# Residue replacements in a minibinder against corrinoid adenosyltransferase

The target was corrinoid adenosyltransferase from a Chloroflexota bacterium.

Target sequence: MGLARAEAGELAAAERLPRDLAQLSDLIVRLQRGLFVVGAELASNPDAWDRLRDGTTRVDEPMLVAVEADLAALEGLIEMPREFIVPGASRLSAALELARTILRRAERRAVSLRRDGRVAGPWLVPYLNRVADLLWVMARAAEQGEQRASITARVRPE

Starting binder sequence: MIEEDFEEIERELLSDIMTVIDLLYYIKALIDREDREEALRRARELFERRGNEQGLEAVRIIEELM

A model of the two together, with the target as the first chain:
Amino acid sequence: MGLARAEAGELAAAERLPRDLAQLSDLIVRLQRGLFVVGAELASNPDAWDRLRDGTTRVDEPMLVAVEADLAALEGLIEMPREFIVPGASRLSAALELARTILRRAERRAVSLRRDGRVAGPWLVPYLNRVADLLWVMARAAEQGEQRASITARVRPE
Amino acid sequence: MIEEDFEEIERELLSDIMTVIDLLYYIKALIDREDREEALRRARELFERRGNEQGLEAVRIIEELM
């Protein structure tokens, strides 16, 4: 009964911890789908640009709005900003940070291509920018979620 | 300005995007509490097949944390 009360004792905190992890899992799938669309747009020849389909083979505004909504939702579940979040960074947060680093380089490369007229649509670059922001926030959420889970696991016996 | 430079930038950009997608599979496996060693092995095998050195470097970094 004490463990059940602990699960309800800090209503917002207890609910945020499980939702944070579940929210990250669903978000990963949505990000993969969006990045496949990014890849399809980038791989298309200019001769094929008139055949791109918004949301499937070309990044569109609803995709950007959705990522912004995901970012806002995750920000509402964690404490931000923190200038000195303690390392003890989990393998999860480390993997998220590596993905973010690679994606930020991808964004810079996409900006270079756009300047030369080699990016089909106008939402691909801003989409990559917002995904990078989202990966950063996800890494922070993973750190906080794992920190809280570790504290819970170290609760006194009985 | 050289057209070969833009083709290389495009190729590297596509590689970055695919690398992130592949890392996200590993990240999701961690979130879902799947077998961490198997998930990392699958990611390494994929990066090896593609000759993706940056993906292999990411795997090496993550292995050092496990």

All structures were predicted, and every binding outcome was computed from them rather than measured.

## Round 1: D32->Y/Q54->Y

D32->Y/Q54->Y was predicted to diminish binding relative to the starting design, which remained the reference. Binder Y32 preserved the hydrogen bond to target S25, but Y54 merely rested against target R105, where glutamine had hydrogen-bonded. Binder K28 also lost its hold on target S25 and V29, so either tyrosine could have been responsible.

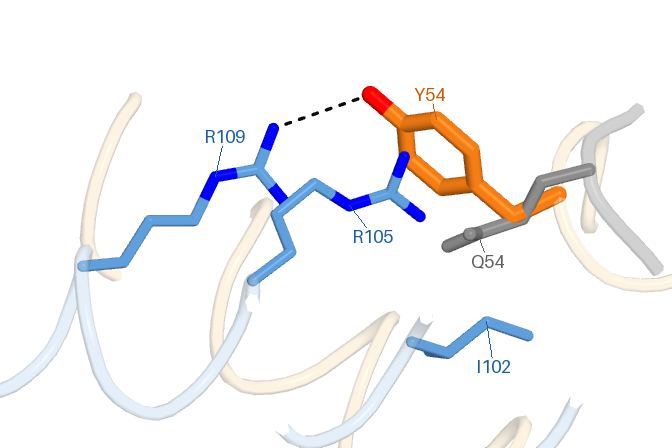
Binder Q54->Y beside target I102, R105 and R109, with the old side chain gray, the new one orange and target residues blue. Only one of the repeated predictions is pictured each time, with dashes for its possible hydrogen bonds; only those that persist from model to model count as bonds in the text.

## Round 2: I21->R

I21->R made the binder far less likely to bind, by the model. The isoleucine, in the first helix, had lain against target L35 and F36 and formed a backbone hydrogen bond with target Q32. Arginine scarcely reached these residues and the binder moved, suggesting that this largely nonpolar patch accommodated a charge poorly.

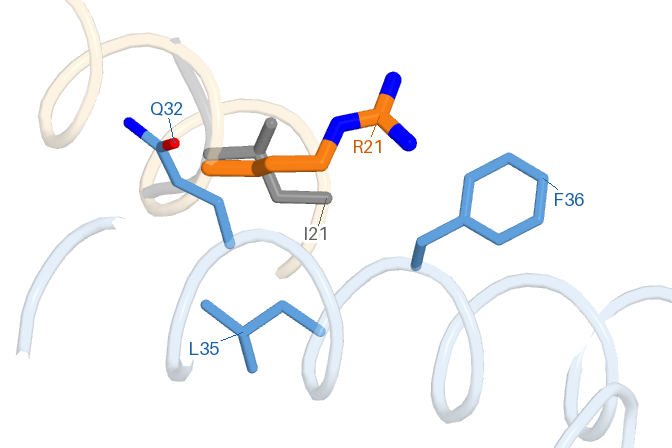
Binder I21->R with target Q32, L35 and F36.

## Round 3: D16->P/I21->L

D16->P/I21->L was predicted to diminish binding sharply. Binder D16 had formed salt bridges with target R105 and R109, but the variant could not be placed reliably, leaving its contacts unknown. Proline lacks the amide hydrogen needed within a helix and was the likelier cause, although leucine was not tested alone.

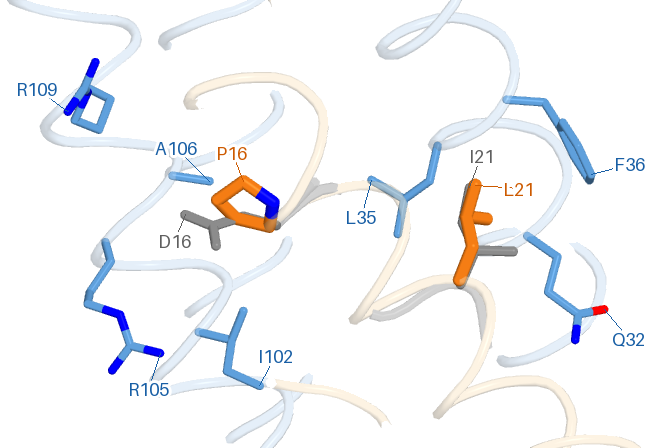
Binder D16->P/I21->L with target Q32, L35, F36, R105 and R109.

## Round 4: Q54->D

Q54->D left predicted binding essentially unchanged and was not retained. In the binder's third helix, a hydrogen bond to target R105 became a salt bridge. The cost of stripping water from the charges may have offset their attraction.

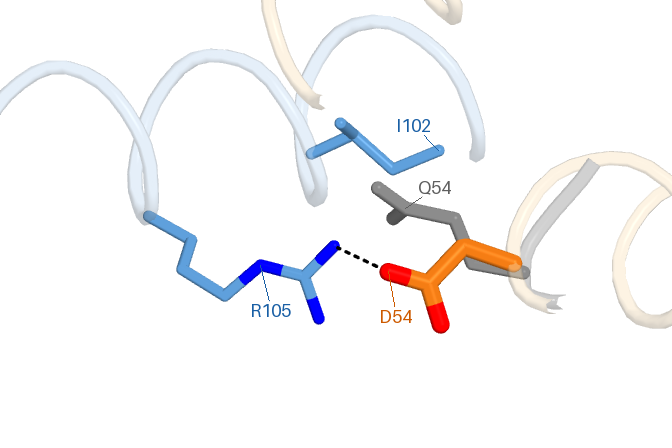
Binder Q54->D near target I102 and R105.

## Round 5: L14->E

With L14->E, the binder was less likely to bind, by the model. Leucine had covered target G39, L42 and A43, a surface offering no countercharge for glutamate. The binder docked differently, with E14 paired to target R91, so the new salt bridge came at the expense of the original arrangement.

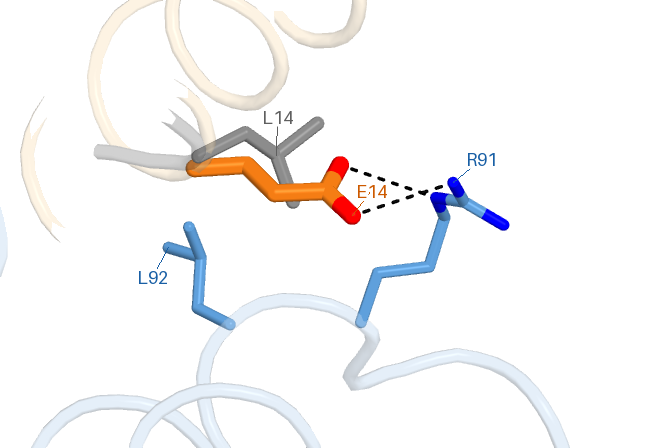
Binder L14->E near target R91 and L92, with the old binder superposed on the new pose.

## Round 6: F6->Y/L23->Y

F6->Y/L23->Y was predicted to diminish binding. Binder Y6 gained a hydrogen bond to target D116 but left target L113, while Y23 spread from target A99 onto A95 and L98. Binder Y25 and L30 lost contact with target Q32 and R91, respectively, perhaps because the larger ring at position 23 altered how the helix sat.

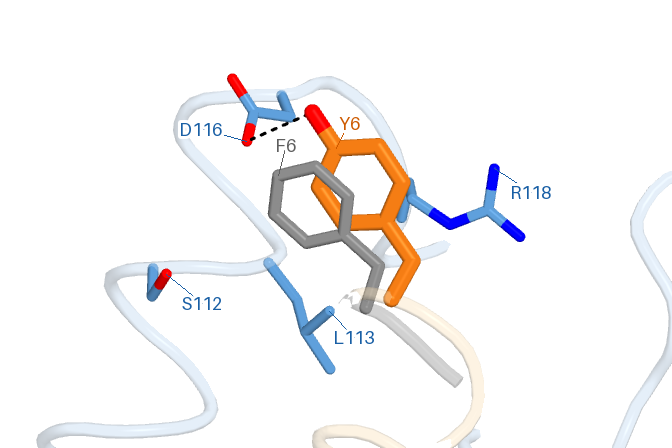
Binder F6->Y with target L113, D116 and R118.

## Round 7: I17->V

I17->V was predicted to boost binding, and this variant became the reference. Valine, shorter by a carbon, retained the contacts with target L35 and V38. Binder L24 newly reached target L31, and binder I62 reached target R91, suggesting that the smaller side chain let the binder settle more snugly.

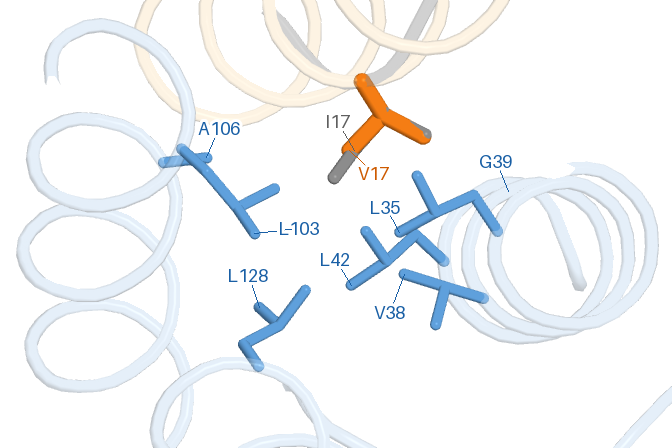
Binder I17->V among target L35, V38, L42 and L103.

## Round 8: F6->A/E12->R

By the model, F6->A/E12->R left the binder much less likely to bind. Binder A6 still touched target R118 but no longer reached L113 or D116. At binder position 12, the salt bridge with target R109 gave way to closely spaced positive charges. Lost packing and repulsion could each have contributed to the outcome and to the accompanying displacement.

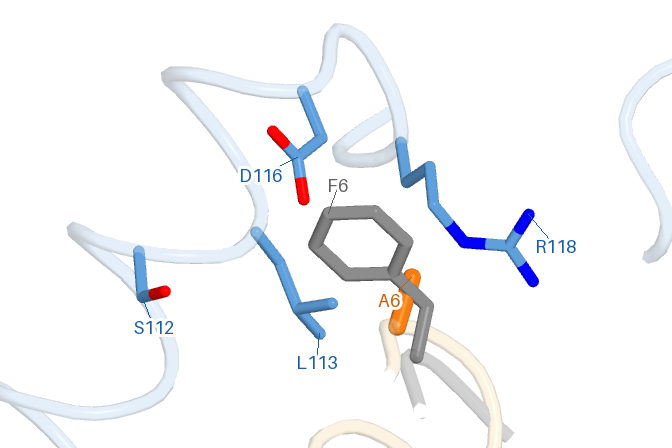
Binder F6->A with target L113, D116 and R118.

## Round 9: L14->R

A large drop in binding was predicted for L14->R. The binder again adopted another orientation, moving position 14 from target G39, L42 and A43 to L92 and the like-charged R91. Because both charges had disrupted docking, the original patch appeared to need a nonpolar partner.

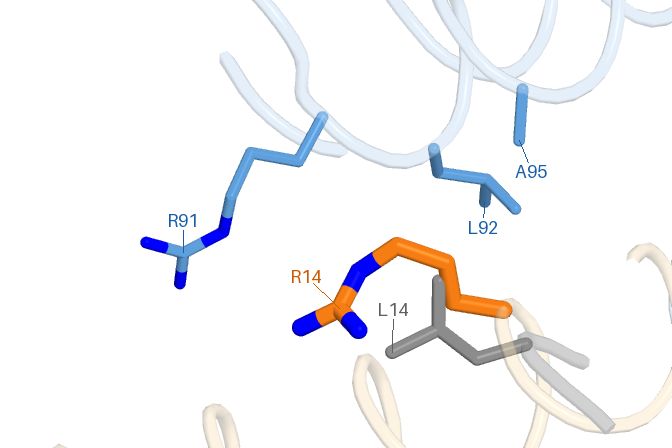
Binder L14->R near target R91, L92 and A95, with the old binder superposed on the new pose.

## Round 10: F6->Y/D16->S

F6->Y/D16->S made the binder more likely to bind, by the model, and both replacements joined V17 in the reference. Binder Y6 hydrogen-bonded to target D116 while keeping the ring contacts with L113 and R118, and binder E3 gained a salt bridge to target R118. Binder S16 gave up the salt bridges to target R105 and R109 and only grazed the surface. Those ion pairs were thus dispensable here, but the gain could not be assigned to either replacement.

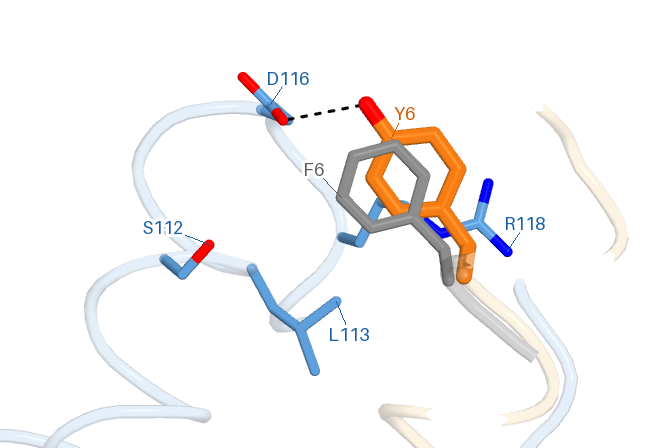
Binder F6->Y alongside target S112, L113, D116 and R118.

## Round 11: L13->V/I31->V

L13->V/I31->V had no appreciable effect on predicted binding and was set aside. Binder V13 stayed against target L42 and A110, exchanging A106 for R109, and V31 kept the isoleucine's partners. Smaller nonpolar side chains apparently sufficed, even though binder E3 lost its salt bridge.

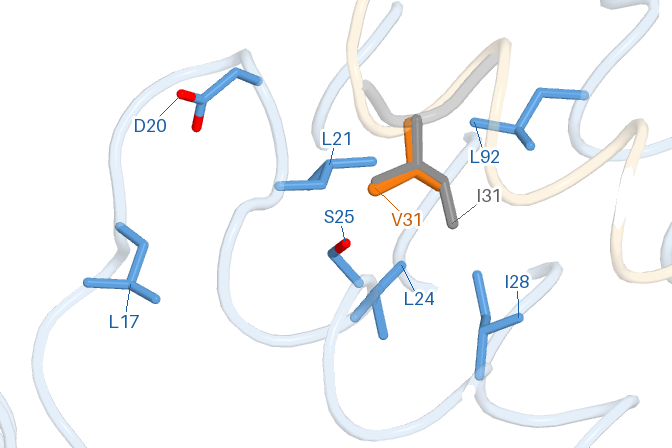
Binder I31->V among target L21, L24, S25, I28 and L92.

## Round 12: E10->R/I27->L

E10->R/I27->L was predicted to diminish binding severely. Binder E10 had contacted target L113 and paired with R118, whereas arginine hydrogen-bonded to the target backbone at L42 and A43. Binder L27 remained on target L92, A95 and L96 but lost I28, as did binder I31. The charge reversal, the altered branching or both may have been costly.

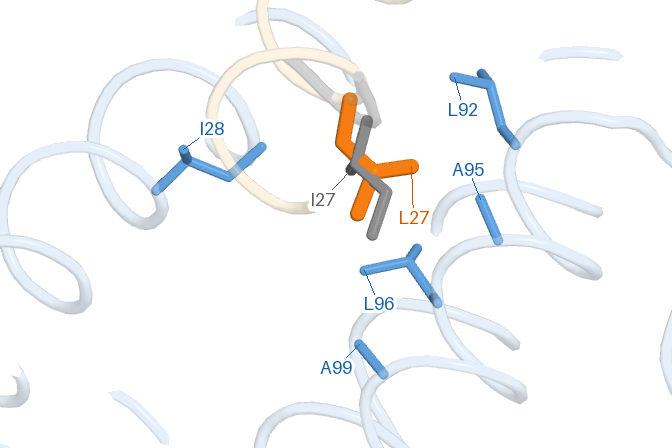
Binder I27->L with target I28, L92, A95 and L96.

## Round 13: E12->H/L30->V

The model rated the E12->H/L30->V variant far less likely to bind. Binder position 12 lost its salt bridge to target R109, and position 30 moved from target R91 and L92 to L42 and A43. These changes reflected a wholly different docking and did not reveal which replacement had caused it.

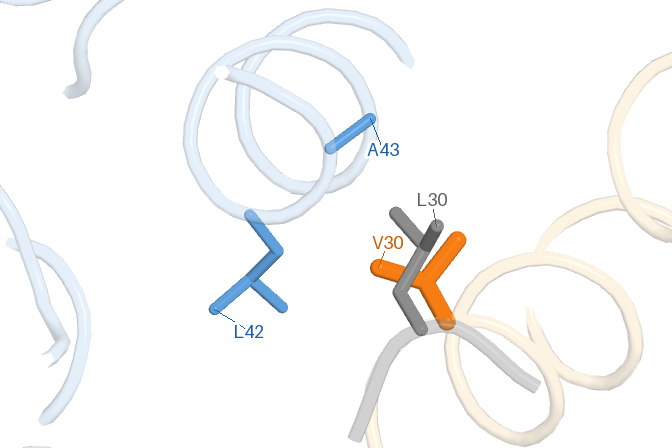
Binder L30->V near target L42 and A43, with the old binder superposed on the new pose.

## Round 14: Y6->I

Predicted binding held steady with Y6->I, and the reference kept tyrosine. Isoleucine contacted only target R118, but binder M1 reached target D116 and binder L13 regained target R109, possibly compensating. Neither the ring nor its hydrogen bond therefore appeared essential.

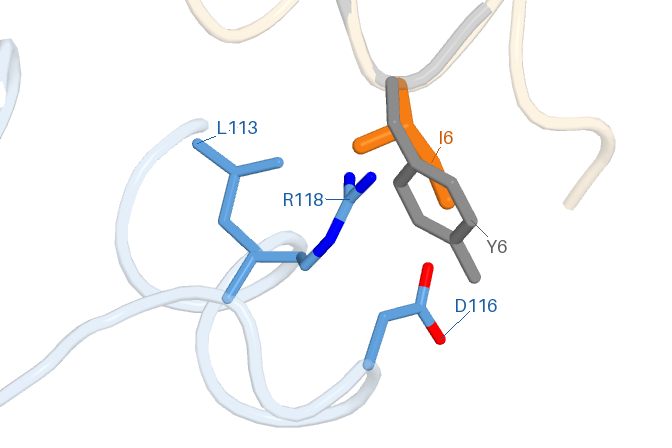
Binder Y6->I with target L113, D116 and R118.

## Round 15: I31->V

I31->V alone left the binder about as likely to bind, by the model, and was not adopted. Valine met the same target residues, L21, L24, S25, I28 and L92. This mostly hydrophobic pocket seemed to accept either branched side chain.

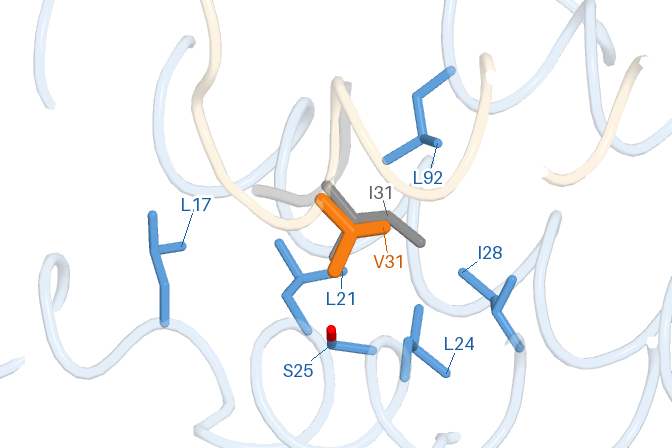
Binder I31->V with target L17, L21, L24, S25, I28 and L92.

## Round 16: I9->V/Y26->A

I9->V/Y26->A was predicted to diminish binding substantially. Binder V9 maintained the contacts with target R109 and L113, whereas A26 lost the tyrosine's contact with target A95. Nearby binder Y25, I27 and L30 also lost contacts, pointing to removal of the ring as the likelier, though unisolated, cause.

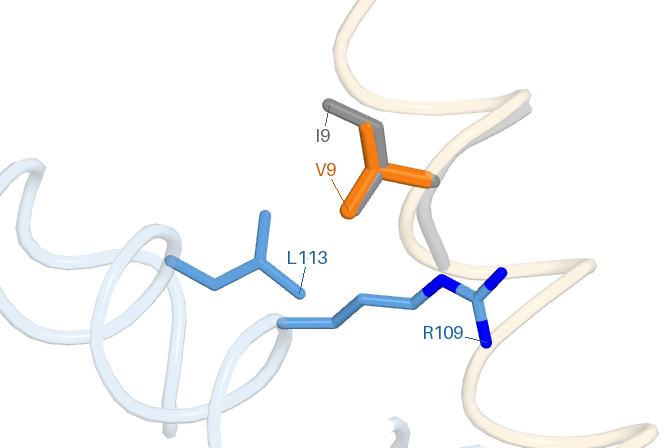
Binder I9->V with target R109 and L113.

## Round 17: E3->D/D32->E

After E3->D/D32->E, the binder was far less likely to bind, by the model. The shorter binder D3 fell short of a salt bridge with target R118. Binder E32 still hydrogen-bonded to target S25, but binder K28 no longer did. These modest changes did not fully explain so large an effect.

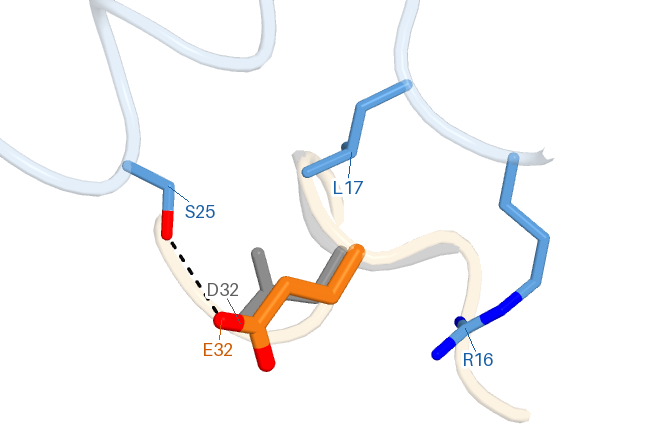
Binder D32->E near target R16, L17 and S25.

## Round 18: L13->P/L14->D

L13->P/L14->D was predicted to diminish binding greatly. The leucines had covered target G39, L42, A106 and A110, but in the reoriented binder their replacements only brushed target L21, R91 and L92. A helix-breaking proline and another charge at position 14 were both plausible causes.

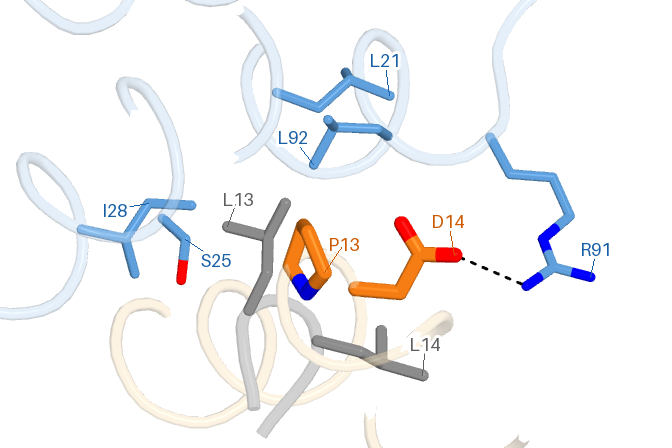
Binder L13->P/L14->D near target L21, R91 and L92, with the old binder superposed on the new pose.

## Round 19: E10->Q/E63->F

The prediction for E10->Q/E63->F was much weaker binding. Binder Q10 left target L113 and R118 for a hydrogen bond to the backbone of target L42, while binder position 63 stayed at the fringe of target R91. The resemblance to round 12 suggested a role for the glutamate at position 10, although neither round isolated it.

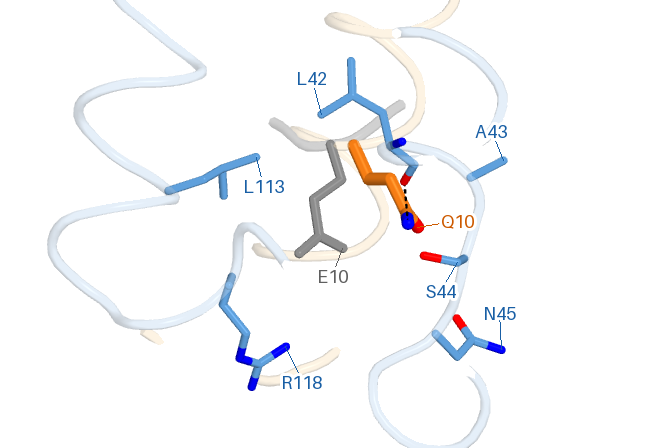
Binder E10->Q with target L42, A43, L113 and R118.

## Final design and target preferences

The best design carried F6->Y/D16->S/I17->V. Its interface was modelled with confidence, and it was far more likely to bind than the starting design, by the model.

Final binder sequence: MIEEDYEEIERELLSSVMTVIDLLYYIKALIDREDREEALRRARELFERRGNEQGLEAVRIIEELM

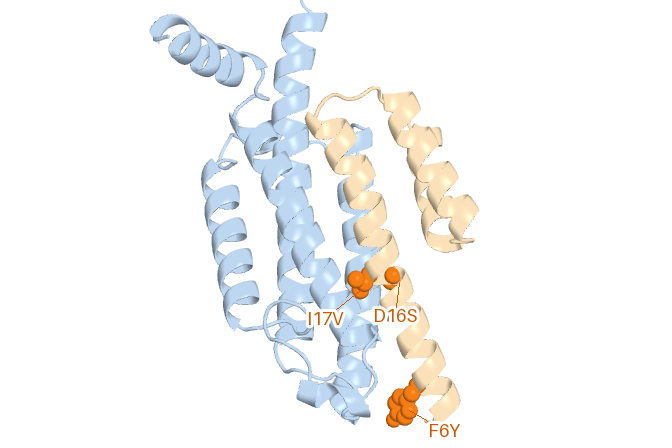
The final complex, with the target pale blue, the binder pale orange and side chains differing from the start as orange spheres.

The predictions favored a continuous hydrophobic face on the binder's first helix. Binder L13, L14, V17, V20 and I21 covered the surface around target L35 to L42, extending to A99 through A110. Binder L24, Y26, I27, L30 and I31 occupied the region around target I28, L92 and A95, and third-helix I61 and I62 added contact with target L98. Valine was preferred to isoleucine at binder position 17 and tolerated at 13 and 31, while position 6 accepted tyrosine or isoleucine.

Around this face, the predictions favored keeping binder E10 near target R118, E12 near target R109, and K28 and D32 near target S25, although this evidence came from paired replacements. A further salt bridge at position 54 brought no predicted gain, and position 16 did not need an acid.

The clearest liabilities were a charge of either sign at binder position 14 and arginine at 21. Variants with proline in the first helix, tyrosine at 23, leucine at 27, valine at 30, or alanine at 6 or 26 were also disfavored, each in combination with another replacement.